A phenylalanine on a beta strand is the only aromatic residue at this binding site, where it sits beside helices rich in leucine, lysine and arginine. It belongs to our target, a RelE/ParE family toxin from a type II toxin-antitoxin system.

Target sequence: MSRCTVNFTRAALKELNKPDKPLRRRILAAITLLEENPRPDGVKKLAGDENAWRIRIEDYRVLYEIHDGKLLVVIFRAAHRREVYRGR

The binder is a nanobody, and it starts as: QVQLQESGGGLVQAGGSLRLSCTTSGFTSSIHVLSWFRQAPGEEREFVGAIIVVFDVEYYADSVKGRFTISRDNAKNTFYLQMNSLKTEDTAVYYCAAARKVVFHLGLLEVLDYWGQGTQVTVSS

Predicted structure:
């Protein structure tokens, strides 16, 4: 399989500073797996946005875009599930 | 521009320890990743480890896990590689490098914007 490059928006970088370091490490570990498979088991494509995908890590949700032609994933949100009740 | 300067290289016996330093200067507030790479003669540059500064999270190549540790001293704008249990195969020129973006590619943080000049580490048997 072709590997994707994974980038972060500035907003996602700020949000990833909120969880404590052990949880942050687990979230980042899940994000690095998107390099090999941007649509892992359990992924959900969000309604109302043409290019918004979500994975779950504990109580956190990571929202991202997939750009297949560029082999690129862009993380645009990483927030607690109670704070991720709408698309961006 | 960001400038990087390595120091601390030298000759060490196998099983020994050595600490490399990388001092950063310039517009360092835009730097999100600090990395160490190494290159032996006739070989390609190899990832050693990195810290994603914005997350305070470290990554290491499998060949050095458990032996090498990355740390920082923000007051000195200095980034370290502590190398323990050194082996002859660790002999190389070691480079520090920096990036303005957090990018994961091929499981490694290989997209680097700035590079140091390198410092020689020689591990004798």
């Amino acid at each position: 399989m072709s590997r994707c490059t994974v980038n972060f928006t500035r907003a996602a970088l700020k949000e990833l500073n909120k969880p404590d370091k052990p949880l942050r490490r687990r979230i980042l570990a899940a994000i690095t797996l998107l390099e090999e498979n941007p649509r892992p088991d359990g992924v959900k494509k969000l309604a109302g946005d043409e290019n918004a995908w979500r994975i779950r890590i504990e109580d956190y949700r990571v929202l991202y875009e997939i750009h297949d032609g560029k082999l690129l994933v862009v993380i645009f949100r990483a927030a607690h599930r109670r704070e991720v009740y709408r698309g961006r | 521009q960001v400038q990087l300067q390595e120091s601390g290289g030298g000759l060490v016996q196998a099983g020994g320890s050595l600490r490399l330093s990388c001092t950063t200067s310039g517009f360092t507030s835009s730097i999100h990743v600090l990395s160490w790479f190494r290159q032996a003669p006739g070989e390609e540059r190899e990832f050693v480890g990195a810290i994603i500064v914005v997350f305070d999270v470290e990554y290491y190549a499998d060949s050095v896990k458990g032996r090498f540790t990355i740390s920082r001293d923000n007051a000195k704008n200095t980034f370290y590689l502590q190398m323990n249990s050194l082996k002859t195969e660790d002999t190389a020129v070691y480079y520090c490098a920096a990036a303005r973006k957090v990018v994961f590619h091929l499981g490694l943080l290989e997209v680097l914007d700035y590079w140091g000049q390198g410092t020689q580490v020689t591990v004798s048997s």

Every complex here is a computed model, so the outcomes are predictions too, with nothing measured. Residues are numbered sequentially along each chain, not by an antibody scheme. Each mutant is made from the best binder so far, the incumbent.

The binder's Phe104, in its CDR3 loop, rests against target Val6, Phe8, Ile31, Thr32 and Glu35. Would Phe104Tyr bind better or worse? Worse, by prediction. The mutant finds no reliable pose, perhaps because this largely greasy patch has little room for an added hydroxyl.

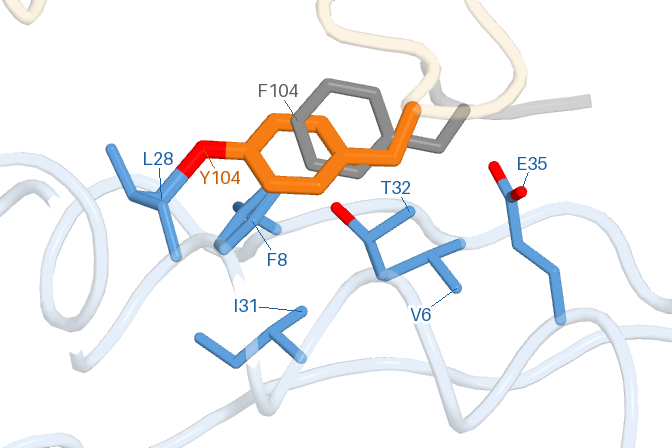
Phe104Tyr, with the old side chain gray, the new one orange and target residues, including Val6, Phe8 and Ile31, blue. Each close-up shows one of several predicted models, with close polar atoms joined by dashes; the text counts only contacts that most of the models share.

In CDR2, Asp56 forms a salt bridge with target Lys21, while Tyr59 grazes target Leu28 and Thr32. Which binds more tightly, Asp56Lys + Tyr59Glu or the incumbent? The prediction favors the incumbent. No convincing pose emerges. Lysine facing lysine could be repulsive, but either edit may be responsible.

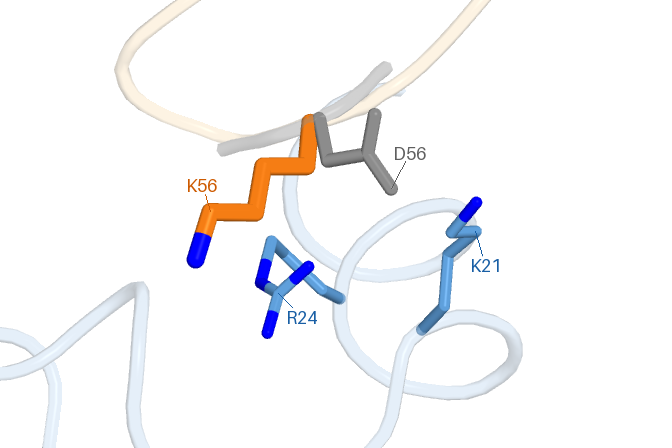
Asp56Lys beside target Lys21 and Arg24.

Val111, in CDR3, has no steady contact with the target. Is Val111Arg better, worse or equivalent? It is predicted to be better and becomes the incumbent. The arginine forms a salt bridge with target Glu35, suggesting that its length and charge recruit a partner valine cannot reach. Elsewhere, binder His105 picks up target Arg3, and binder Phe104 loses a backbone hydrogen bond with target Val6.

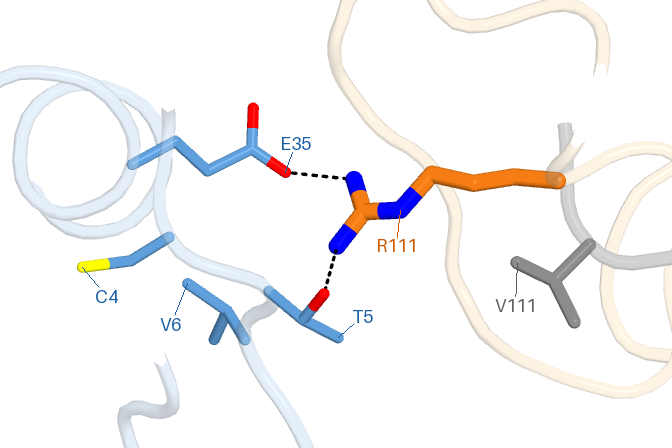
Val111Arg with target Cys4, Thr5, Val6 and Glu35.

Binder Phe104 still covers its patch, now including target Leu28. If Phe104Leu were the only change, would binding stay the same? No, it is expected to increase, and the edit stays. Leucine touches just Val6, Ile31 and Thr32 on the target. A smaller hydrophobic side chain may settle here more comfortably than a ring, despite touching less.

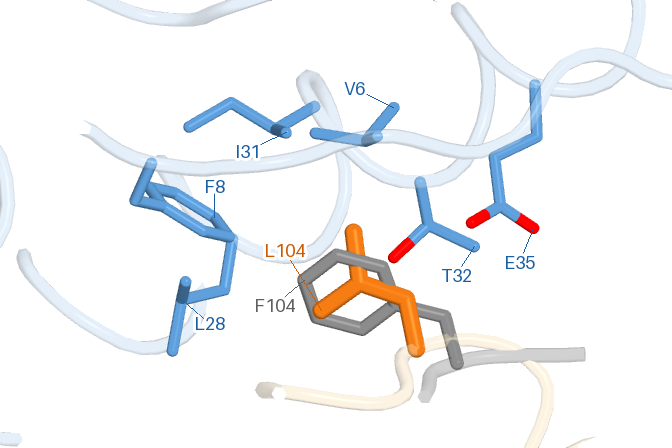
Phe104Leu among target Val6, Phe8, Ile31 and Thr32.

Lys101, in CDR3, only brushes target Asn7. Would Lys101Arg bind less well? No, about as well in the model, so the incumbent stands. Arginine skims target Thr5, Val6 and Asn7, probably too lightly to matter.

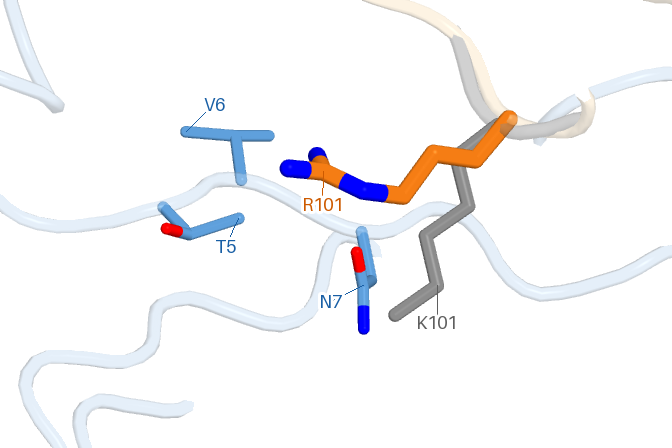
Lys101Arg near target Thr5, Val6 and Asn7.

Val57, in CDR2, leans on target Arg25. Would Val57Leu bind better or worse? Better, by prediction, and it is carried forward. Leucine spans target Lys21, Arg24 and Arg25, whose charged tips sit on hydrocarbon stems that plausibly welcome a longer hydrophobic neighbor. The gain comes even though binder Glu58 loses its salt bridges with target Lys21 and Arg25.

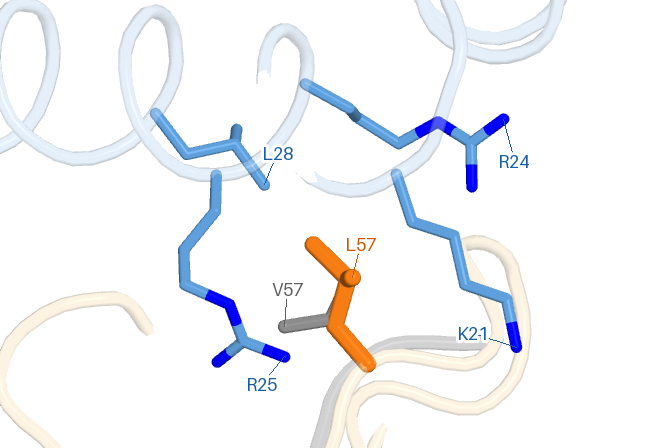
Val57Leu with target Lys21, Arg24, Arg25 and Leu28.

Leu108, in CDR3, lies against target Arg3. Which binds more tightly, Leu108Gln or the incumbent? Neither, as modelled, so leucine stays. Glutamine hardly reaches Arg3, while binder Leu104 gains contact with target Glu35. The lost packing seems either minor or easily offset.

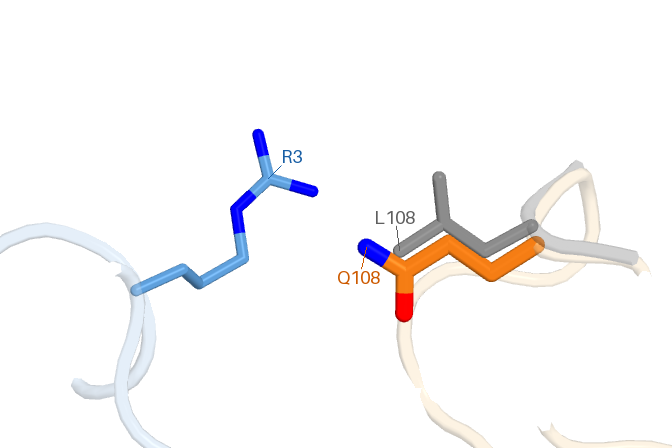
Leu108Gln beside target Arg3.

Binder Arg111 pairs with target Glu35 but also sits near the like charge of target Arg3. Is Arg111His better, worse or equivalent? The computed answer is worse. Shorter and mostly uncharged, histidine makes no lasting contact, and neighboring CDR3 residues lose packing against target Arg3, Ile31 and Thr32. The salt bridge appears to be worth the nearby repulsion.

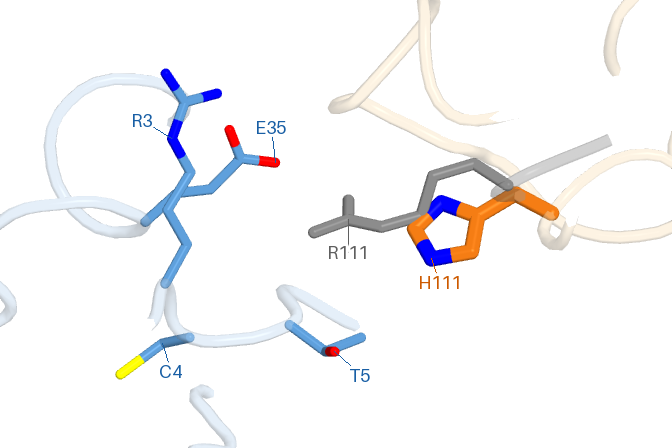
Arg111His with target Arg3, Cys4, Thr5 and Glu35.

Phe55, in CDR2, nestles among target Leu13, Leu16, Arg24 and Leu28. With Phe55Asp alone, would binding stay the same? No, it is predicted to fall sharply. There is no dependable pose, probably because a small, charged side chain neither fills this leucine-lined pocket nor tolerates burial in it.

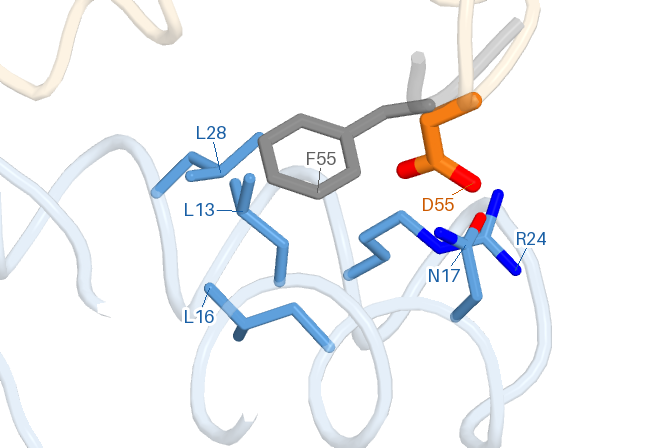
Phe55Asp laid onto the earlier design's pose, among target Leu13, Leu16, Arg24 and Leu28.

Glu58, in CDR2, has a backbone hydrogen bond with target Arg25, and Val102, in CDR3, touches target Phe8. Would Glu58Arg + Val102Leu bind less well? Yes, far less well by prediction. Both contacts survive, but the new arginine brings positive charge close to target Lys21. Repulsion is plausible, though its effect cannot be separated from that of the bulkier leucine.

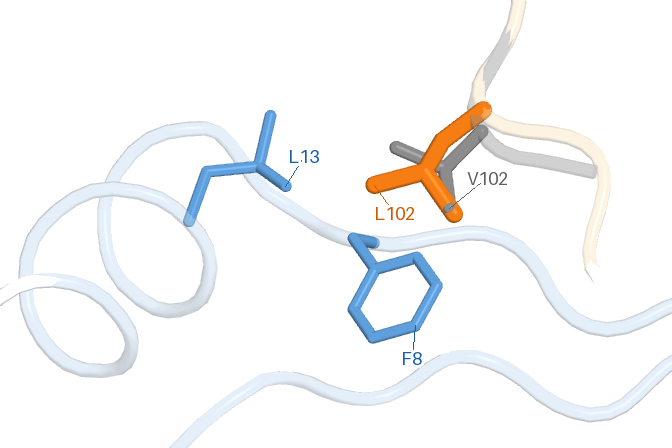
Val102Leu beside target Phe8 and Leu13.

Val33, in CDR1, makes no steady target contact, and binder Lys101 still grazes target Asn7. Would Val33Thr + Lys101Arg bind better or worse? Better in the model, and both edits are kept. The threonine stays clear of the target, the arginine brushes target Thr5 and Asn7, and binder Leu104 trades target Phe8 for Glu35. These contacts do not explain the gain.

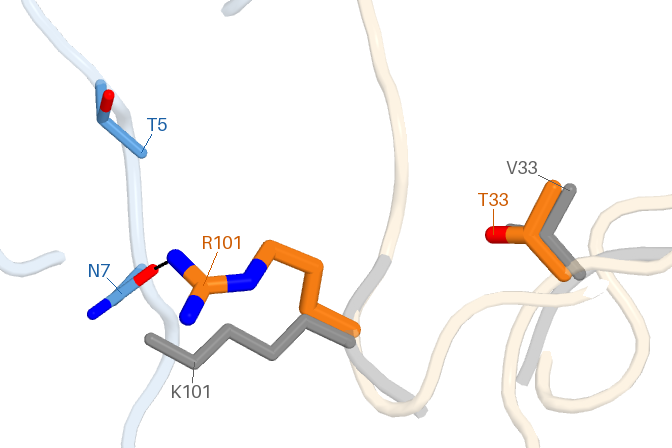
Val33Thr + Lys101Arg with target Thr5 and Asn7.

Leu109, in CDR3, has no regular partner on the target. Which binds more tightly, Leu109Pro or the incumbent? They are predicted to be equivalent, and leucine remains. Proline finds no partner either, and binder Val54 slips off target Leu13. The loop apparently tolerates a more rigid residue here.

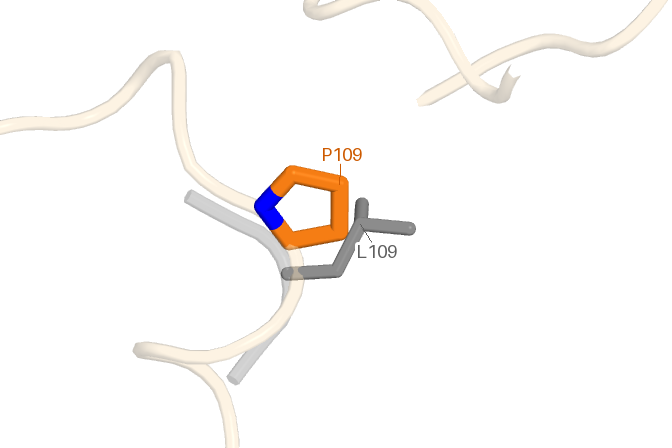
Leu109Pro, with no target residue close enough to draw.

Val54, in CDR2, touches target Leu13 and shares a backbone hydrogen bond with target Asn17. Is Val54Leu better, worse or equivalent? Worse, as computed. Leucine keeps the packing but loses the hydrogen bond. A longer side chain may seat this part of the loop less well than compact valine.

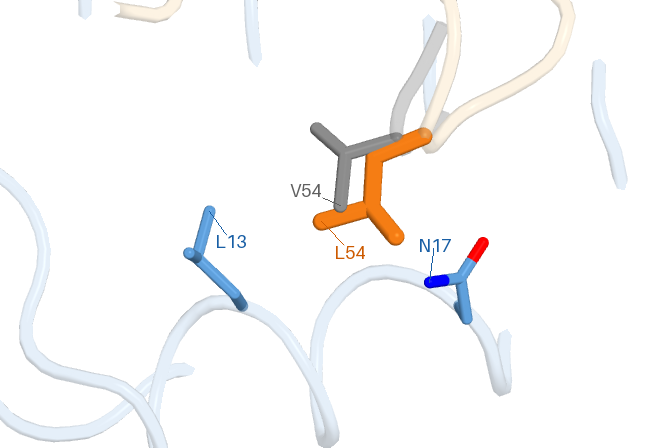
Val54Leu beside target Leu13 and Asn17.

Binder Phe55 occupies the pocket formed by target Leu13, Leu16, Arg24 and Leu28. If Phe55Tyr were the only difference, would binding hold steady? No, a large drop is predicted. Tyrosine keeps that packing and even hydrogen bonds to the backbone of target Leu13, but binder Val54 loses its hold on target Leu13 and Asn17. Accommodating the hydroxyl seems to displace the neighboring residue.

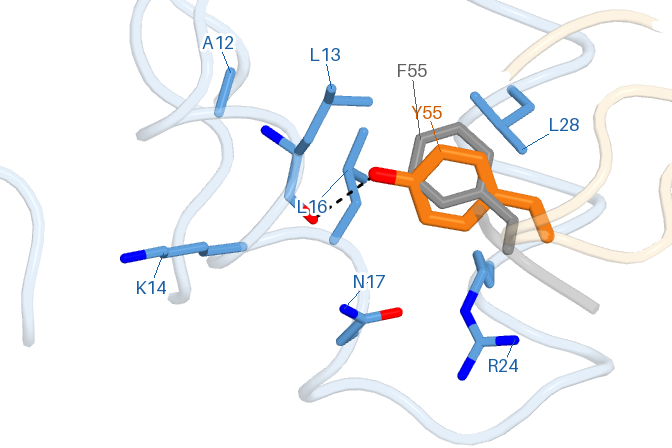
Phe55Tyr among target Leu13, Leu16, Asn17, Arg24 and Leu28.

Binder Leu57 lies across target Lys21, Arg24 and Arg25. Would Leu57Ile bind less well? Yes, according to the prediction. Isoleucine keeps both arginines but misses the lysine. Like valine, it branches close to the backbone, so shape probably matters here as well as greasiness.

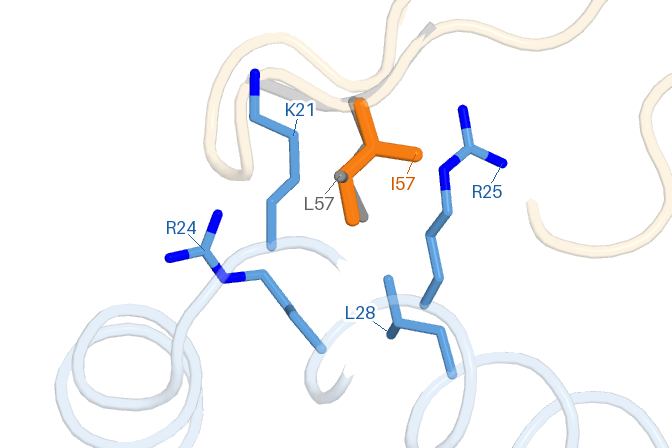
Leu57Ile with target Lys21, Arg24, Arg25 and Leu28.

Binder Asp56 meets target Lys21 through packing, a salt bridge and a backbone hydrogen bond. Would Asp56Gln bind better or worse? Neither: modelled binding is about the same, and aspartate stays. Only the backbone bond remains, suggesting that this salt bridge adds little overall.

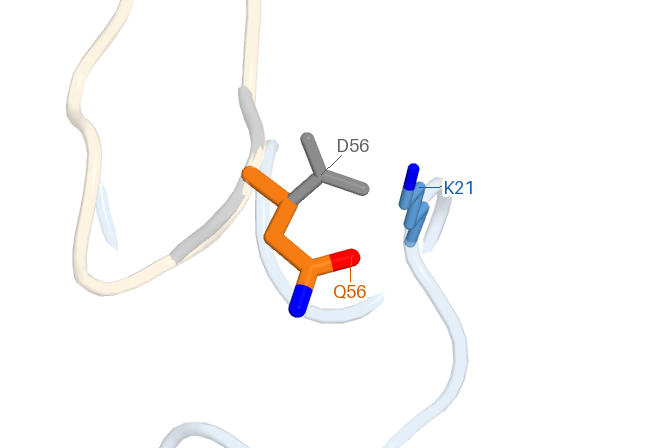
Asp56Gln beside target Lys21.

Binder Val54 contacts target Leu13 and Asn17. Which binds more tightly, Val54Gln or the incumbent? The incumbent is expected to. Glutamine preserves both the packing and the backbone bond, so the contacts offer no explanation. Together with the leucine result, this hints at a preference for a short, branched side chain.

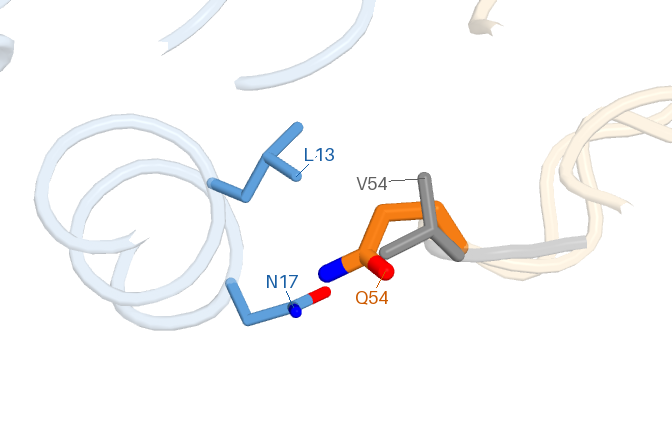
Val54Gln beside target Leu13 and Asn17.

Binder Arg101 lightly touches target Thr5 and Asn7. Is Arg101Lys better, worse or equivalent? Equivalent by prediction, so arginine stays. Lysine makes similarly faint contact with target Thr5, Val6 and Asn7. Because this mutant keeps Thr33, the earlier paired gain probably comes from Val33Thr, perhaps through an effect within the nanobody.

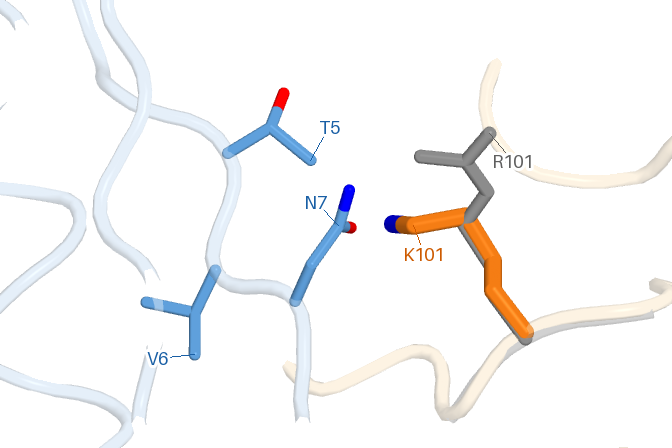
Arg101Lys near target Thr5, Val6 and Asn7.

The best design overall carries Val33Thr + Val57Leu + Lys101Arg + Phe104Leu + Val111Arg. Its interface is modelled with confidence, and it is predicted to bind far better than the start.

Final sequence: QVQLQESGGGLVQAGGSLRLSCTTSGFTSSIHTLSWFRQAPGEEREFVGAIIVVFDLEYYADSVKGRFTISRDNAKNTFYLQMNSLKTEDTAVYYCAAARRVVLHLGLLERLDYWGQGTQVTVSS

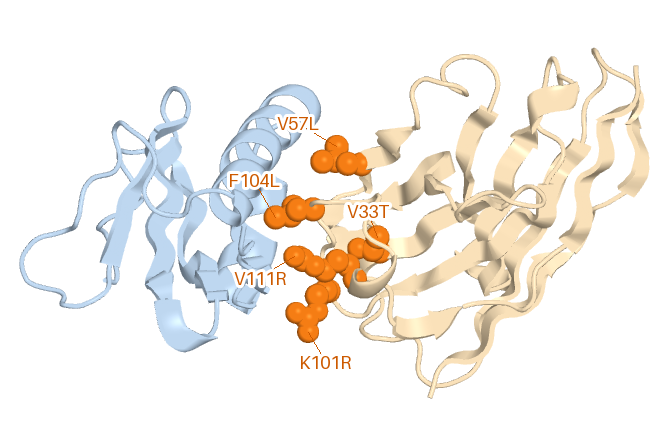
The whole final complex, with the target pale blue, the binder pale orange and the side chains that differ from the start as orange spheres.

For this target, the predictions favor carefully sized hydrophobic side chains on two binder loops. In CDR2, that means phenylalanine at 55 in the leucine-lined pocket, compact valine at 54, and leucine at 57 across the stems of target Lys21, Arg24 and Arg25. In CDR3, it means leucine at 104 against target Val6, Ile31 and Thr32, supported by arginine at 111 pairing with target Glu35. Binder Val102 and His105 also sit in the interface, though neither is tested alone. Threonine seems preferable at 33, while 56, 101, 108 and 109 each tolerate a substitution.

The predictions argue against aspartate or even tyrosine at 55, longer side chains at 54, branching near the backbone at 57, aromatic rings at 104 and histidine at 111. Positive charge at 56 or 58, near target Lys21, also looks risky, although that evidence comes only from paired edits.